Swaps in an antibody Fv against Enterococcus 50S ribosomal protein L29

Target, L29 (possibly a single domain of it): MSYTPKQEILIRELATEKIQDLQHLLHDKRGSLSDRQRETSNRDLKDYQELLYQNRLNLYTEKR

Starting Fv: VH: EVQLVQSGAEVKKPGESLKISCKGSGYDFTSHLLGWVRQMPGKGLEWMGYIHPKNSKTRYSEKFKVQVTISADKSISTAYLQWSSLKASDTAMYYCARDQPYIQSPGTLAVWGQGTLVTVSS VL: DIVMTQTPLSLSVTPGQPASISCRSSQSVLDSEGLNWLHWYLQKPGQSPQLLIYEGSNRFSGVPDRFSGSGSGTDFTLKISRVEAEDVGVYYCMQSLQVPATFGQGTKVEIK

Predicted starting complex, target first:
Amino acid sequence: MSYTPKQEILIRELATEKIQDLQHLLHDKRGSLSDRQRETSNRDLKDYQELLYQNRLNLYTEKR
Amino acid sequence: EVQLVQSGAEVKKPGESLKISCKGSGYDFTSHLLGWVRQMPGKGLEWMGYIHPKNSKTRYSEKFKVQVTISADKSISTAYLQWSSLKASDTAMYYCARDQPYIQSPGTLAVWGQGTLVTVSS
Amino acid sequence: DIVMTQTPLSLSVTPGQPASISCRSSQSVLDSEGLNWLHWYLQKPGQSPQLLIYEGSNRFSGVPDRFSGSGSGTDFTLKISRVEAEDVGVYYCMQSLQVPATFGQGTKVEIK
């Protein structure tokens, strides 16, 4: 079962917000992060970027 | 680092078959579109099609739909472009290219292979 | 298919001078969320194409800031503020909104 159009918009908005928060953390507060915290934050960032990419890919490649 | 490495140059005769390869490294090969682009000698770029390696879904430019087959082997992170019967007009440079995840528009050809020159002559 | 038309097809530039390349699409490449699926590439002599600008105006990683993209919908422009010798090659626009993706015919940039 796929998400509704409204749900898809919410997913993109939430993922976008998380990406912005993580980019701010990694760029502006990098010196305050441990190696483990930096590794986890980079992993999460990649995961949310992947989520947005896959969401768009489904929307634009699902037609016949 | 993300890389696409293509198989070496080929010299073939009309009517022969050929399968050229594009090996991806430094990323999850199955999760991103991989496209093929043709460039005939002295000409511009032509989009041929893509494959989504996770599910083997392909889309082709109508011009190439019956001329070539695009496929992939996920176990070795490799995509292929294949002809069953080459023609002299297939002489060209062939590139593979893939997306970057932070680019929201899929099919943005961000990372390119080095190209495979295919020469078909009698 | 969306037809991409570049002008000019050839451009001869004195080093240090600006250059401008236009790309017009036969249909809008702007999606319903306001994103332009229009990208610019440079193919230097003897090399693979390289991405310069994605989604109309965003510089790809490692691309000098003398390159800029603008426009929306059907009309796009690539500008080079000060052309250098290393900028020689063929510039292509491409849309990826619709299958098949399509390239413009290319703009050859030379040093005069």

The site was a mostly helical surface around target Y53, R56, L57 and Y60. Binder residues are prefixed H: (heavy) or L: (light), target residues have no prefix, and numbering is sequential along each chain. At the start, the heavy-chain loops covered Y53 and L57, L:W37 lay against Y60, and L:D31 and L:E33 formed salt bridges with R56, with L:E33 also reaching R12. All structures and effects on binding were computed rather than measured.

Each mutant was compared with the parent sequence, meaning the best design up to that point, and only swaps that improved on it were carried forward.

1. H:K57→E reversed the charge of a CDR-H2 lysine that hydrogen-bonded to the backbone of T61. The modelled interface was essentially unchanged. The glutamate only grazed T61, which suggested that the lost bond had contributed little.

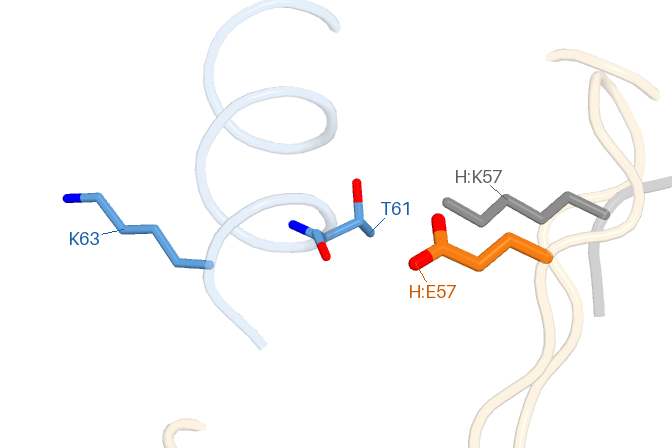
H:K57→E beside target T61 and K63, with the old side chain in gray, the new one in orange and target residues in blue. Each close-up shows one of several predicted models, with close polar atoms joined by dashes; some don't hold up in repeat predictions, and the text doesn't count them.

2. H:D99→Y replaced a CDR-H3 aspartate that lay against Y53 and hydrogen-bonded to it. The modelled interface deteriorated. The mutant could not be placed reliably on the target, but a plausible explanation was that a bulky ring had too little room beside Y53.

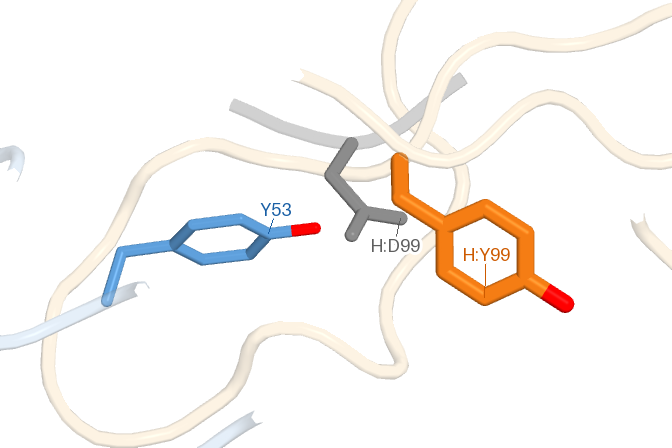
H:D99→Y laid onto the pose of the parent sequence, with target Y53.

3. H:L33→F altered a CDR-H1 leucine whose side chain rested on L57 and whose backbone hydrogen-bonded to Y53. With phenylalanine, the modelled interface deteriorated. No dependable pose emerged, though the larger, flat ring may have fitted poorly where two leucines had met.

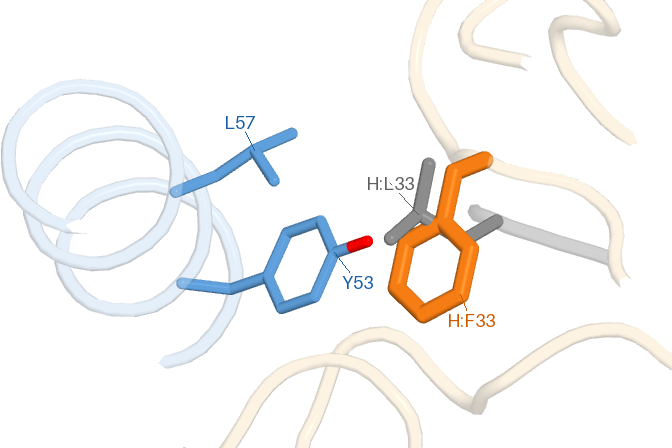
H:L33→F with target Y53 and L57.

4. H:H32→V + H:D99→S changed two residues in contact with Y53. The CDR-H1 histidine also hydrogen-bonded to E50, and the aspartate to Y53 itself. The modelled interface improved, and this mutant became the parent sequence. Valine kept the Y53 contact without the E50 bond, serine preserved both of the aspartate's interactions, and H:H52 gained a contact with T61. A neutral hydroxyl may have been cheaper to bury than a carboxylate, but neither swap was tested alone.

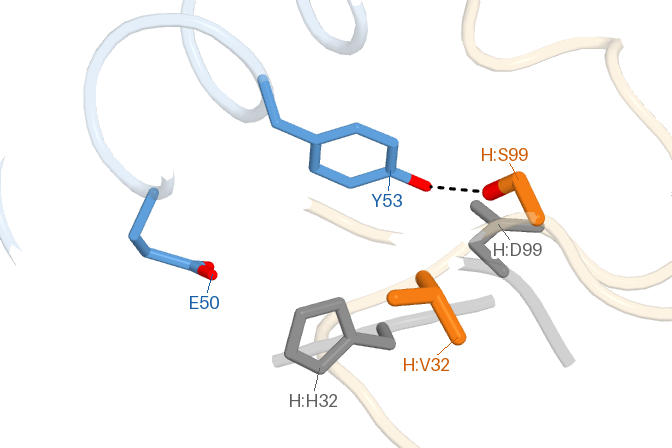
H:H32→V + H:D99→S with target E50 and Y53.

5. H:L33→V shortened the leucine, which now touched both L57 and Y60 while its backbone bonded to Y53. The modelled interface deteriorated. Valine retained the bond and the L57 contact but missed Y60, and the pose shifted. H:Y50 and H:P106 also lost Y60, and H:H52 lost T61. New hydrogen bonds from H:H52 and H:K57 to E62 apparently did not make up for the lost packing.

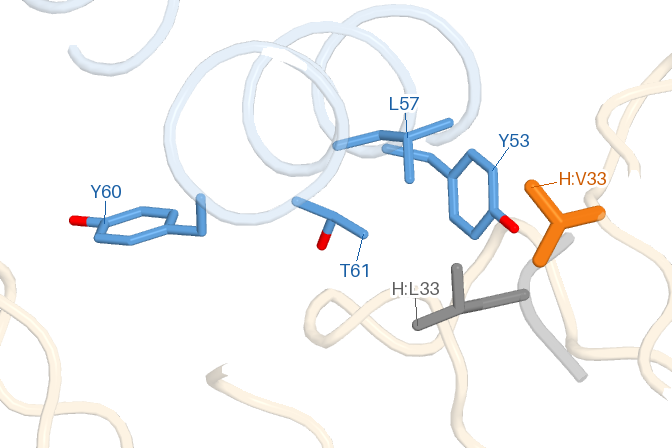
H:L33→V with target Y53, L57, Y60 and T61.

6. H:P101→T exchanged a CDR-H3 proline lying against Y53 for a small polar residue. This left the modelled interface about where it was. Threonine made the same contact, so the proline ring did not appear essential.

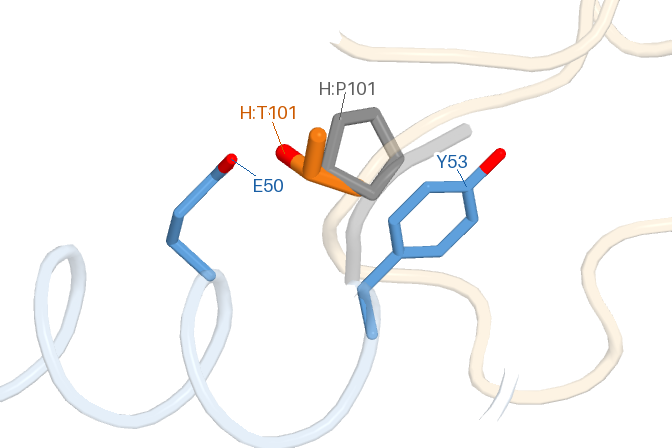
H:P101→T with target E50 and Y53.

7. H:K57→T put a short, neutral side chain in place of the lysine bonded to the T61 backbone. The modelled interface held steady. Threonine scarcely reached T61, and together with the glutamate result this implied that neither the bond nor the charge mattered much.

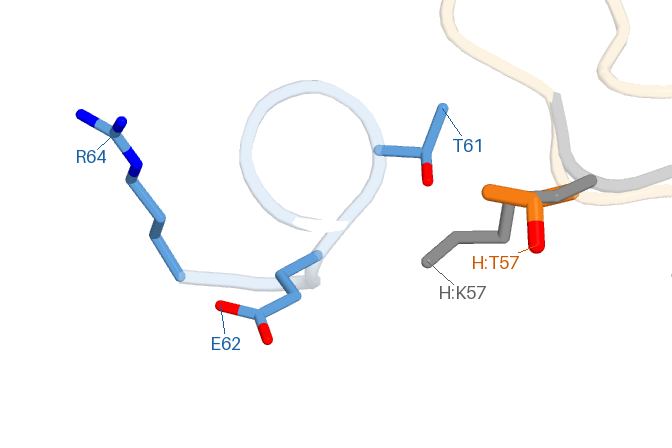
H:K57→T with target T61, E62 and R64.

8. H:S99→K introduced a long, charged side chain where serine touched and hydrogen-bonded to Y53. The modelled interface deteriorated sharply. There was no trustworthy pose to inspect. Crowding, as suspected for tyrosine, was a likely cause, perhaps compounded by burial of a charge.

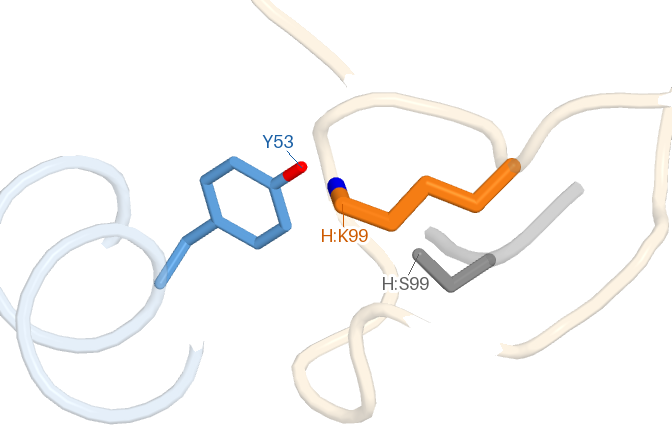
H:S99→K with target Y53.

9. H:R59→L replaced a CDR-H2 arginine that only brushed K63. The modelled interface improved, and the swap joined the parent sequence. Leucine settled against Y60 and R64, although H:V32 lost its contact with Y53 and H:Y50 its contact with T61. The gain probably came from giving the Y60 ring a nonpolar neighbor, and removing a positive charge near K63 and R64 may also have helped.

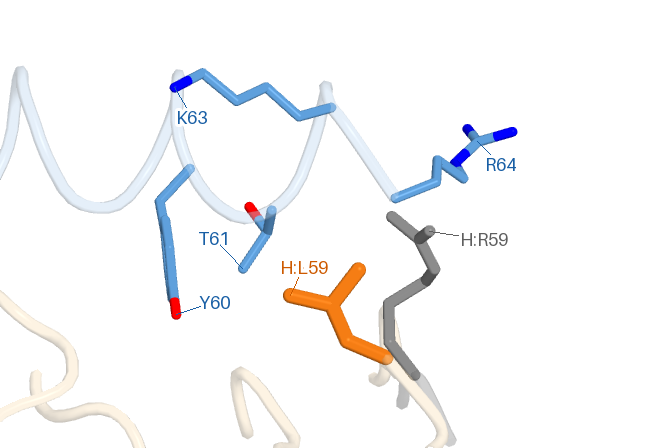
H:R59→L with target Y60, T61, K63 and R64.

10. H:Q104→V changed a CDR-H3 glutamine that, in this parent sequence, leaned on L52. The modelled interface neither improved nor deteriorated appreciably. Valine touched Q49 and L52 and made a backbone hydrogen bond to R56. These contacts did not explain the lack of a gain.

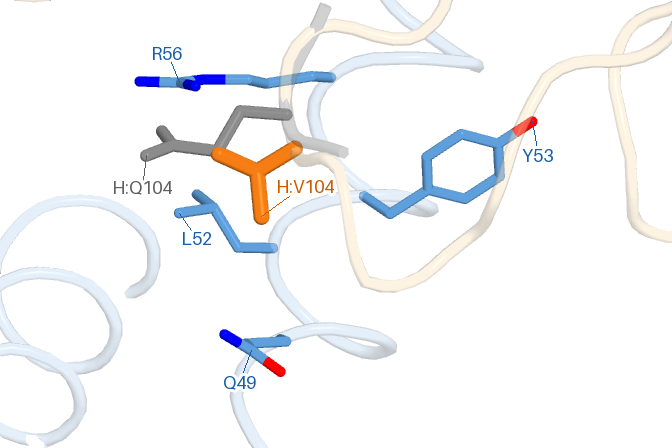
H:Q104→V with target Q49, L52, Y53 and R56.

11. H:S99→L + L:W37→H altered both the serine that touched and bonded to Y53 and the framework tryptophan lying against Y60. The modelled interface deteriorated severely, and the mutant's position on the target was uncertain. Leucine added bulk and removed a hydroxyl, while histidine offered less surface than tryptophan. Either swap, or both, could have been responsible.

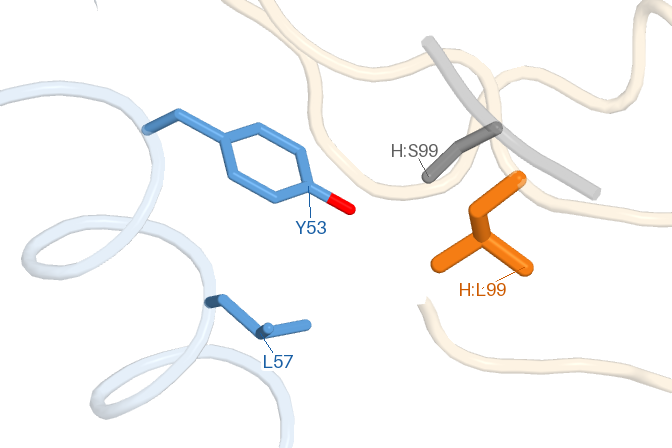
H:S99→L with target Y53 and L57.

12. H:L33→V + H:Q104→G trimmed the leucine that contacted Y53, L57 and Y60 and removed the side chain resting on L52. A large deterioration of the modelled interface followed, with no reliable pose. Valine at H:33 had already been unfavorable in an earlier parent sequence. Glycine may have added to the damage by loosening CDR-H3, but its effect was not isolated.

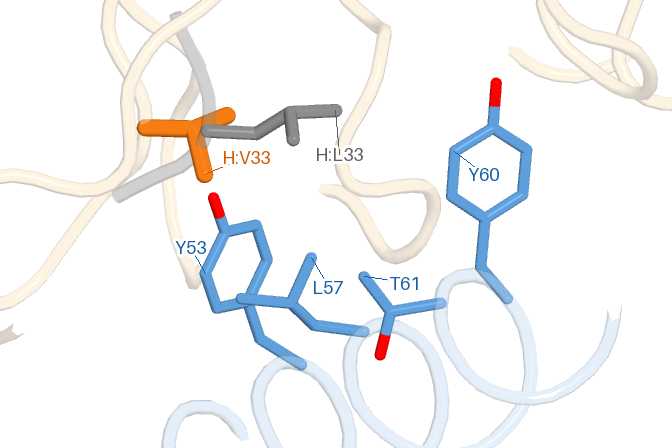
H:L33→V with target Y53, L57, Y60 and T61.

13. H:L33→I substituted an isomer for the leucine that packed against L57 and Y60 and bonded to Y53 through its backbone. The modelled interface deteriorated. Isoleucine kept all these interactions, and H:V32 regained Y53, so the contacts offered no explanation. Taken with phenylalanine and valine, the result suggested that this position needed leucine's particular shape as well as its hydrophobicity.

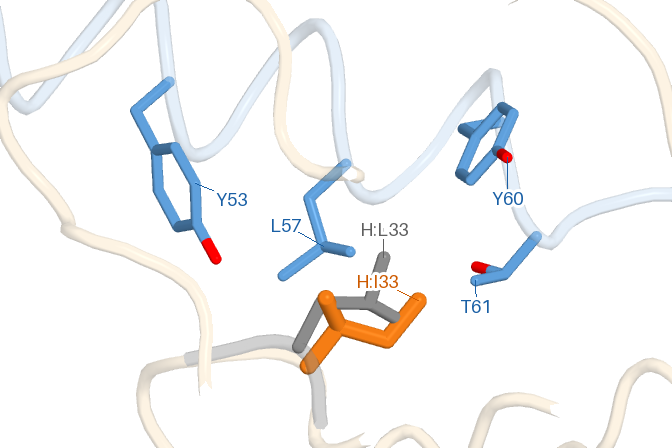
H:L33→I with target Y53, L57, Y60 and T61.

14. H:S31→T added a methyl group to a CDR-H1 residue whose backbone hydrogen-bonded to Q54. The modelled interface showed no clear change. The bond persisted, as was reasonable for an interaction that did not use the side chain.

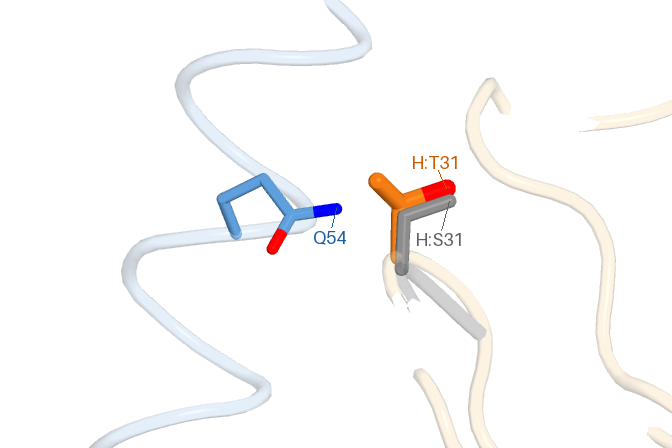
H:S31→T with target Q54.

15. H:Q100→N shortened a CDR-H3 glutamine that made only marginal contact with Y53. The modelled interface improved, and the swap was kept. Asparagine likewise hardly met Y53, but elsewhere L:L97 gained a backbone hydrogen bond to R64. Local contacts did not account for the result, which may have reflected an indirect adjustment of neighboring loops.

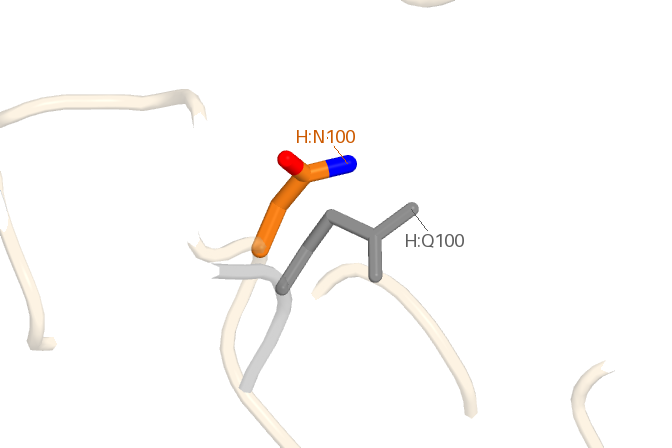
H:Q100→N, with no target residue near enough to be drawn.

The best design overall carried H:H32→V + H:R59→L + H:D99→S + H:Q100→N. Its modelled interface was greatly improved over that of the starting Fv and was predicted with moderate confidence.

Final Fv: VH: EVQLVQSGAEVKKPGESLKISCKGSGYDFTSVLLGWVRQMPGKGLEWMGYIHPKNSKTLYSEKFKVQVTISADKSISTAYLQWSSLKASDTAMYYCARSNPYIQSPGTLAVWGQGTLVTVSS VL: DIVMTQTPLSLSVTPGQPASISCRSSQSVLDSEGLNWLHWYLQKPGQSPQLLIYEGSNRFSGVPDRFSGSGSGTDFTLKISRVEAEDVGVYYCMQSLQVPATFGQGTKVEIK

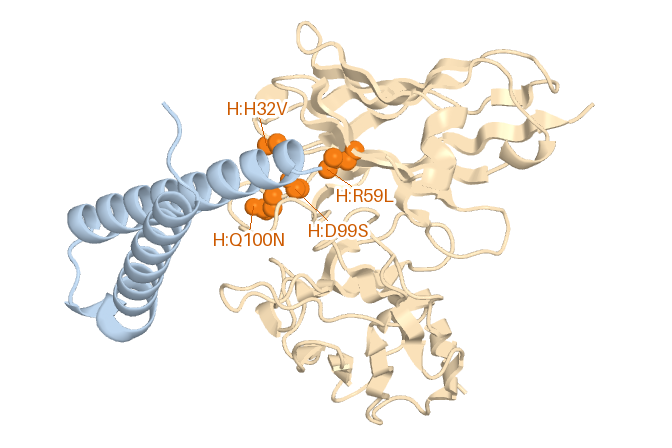
The whole final complex, with the target in pale blue, the binder in pale orange and side chains that differ from the start as orange spheres.

The predictions favored a binder that fitted closely around target Y53, L57 and Y60. At H:33 they preferred leucine, which spanned L57 and Y60, to phenylalanine, valine or isoleucine. At H:99 they favored a small side chain able to hydrogen-bond to Y53, with serine alongside H:V32 the best combination tried. Leucine was preferred to arginine at H:59, beside Y60 and R64, and asparagine to glutamine at H:100 for less evident reasons.

Around these positions, H:P106 lay against Y53, R56, L57 and Y60, the aromatic H:Y50 and L:W37 met Y60, and H:Y102 covered K46, Q49 and E50. The acidic L:D31 and L:E33 paired with R56, and L:E33 also with R12. None of these was swapped alone, so the case for keeping them rested mainly on their modelled contacts.

H:31, H:57, H:101 and H:104 tolerated the single swaps tried but gained nothing from them. The changes that the predictions disfavored most consistently were a bulky side chain at H:99 and a departure from leucine at H:33.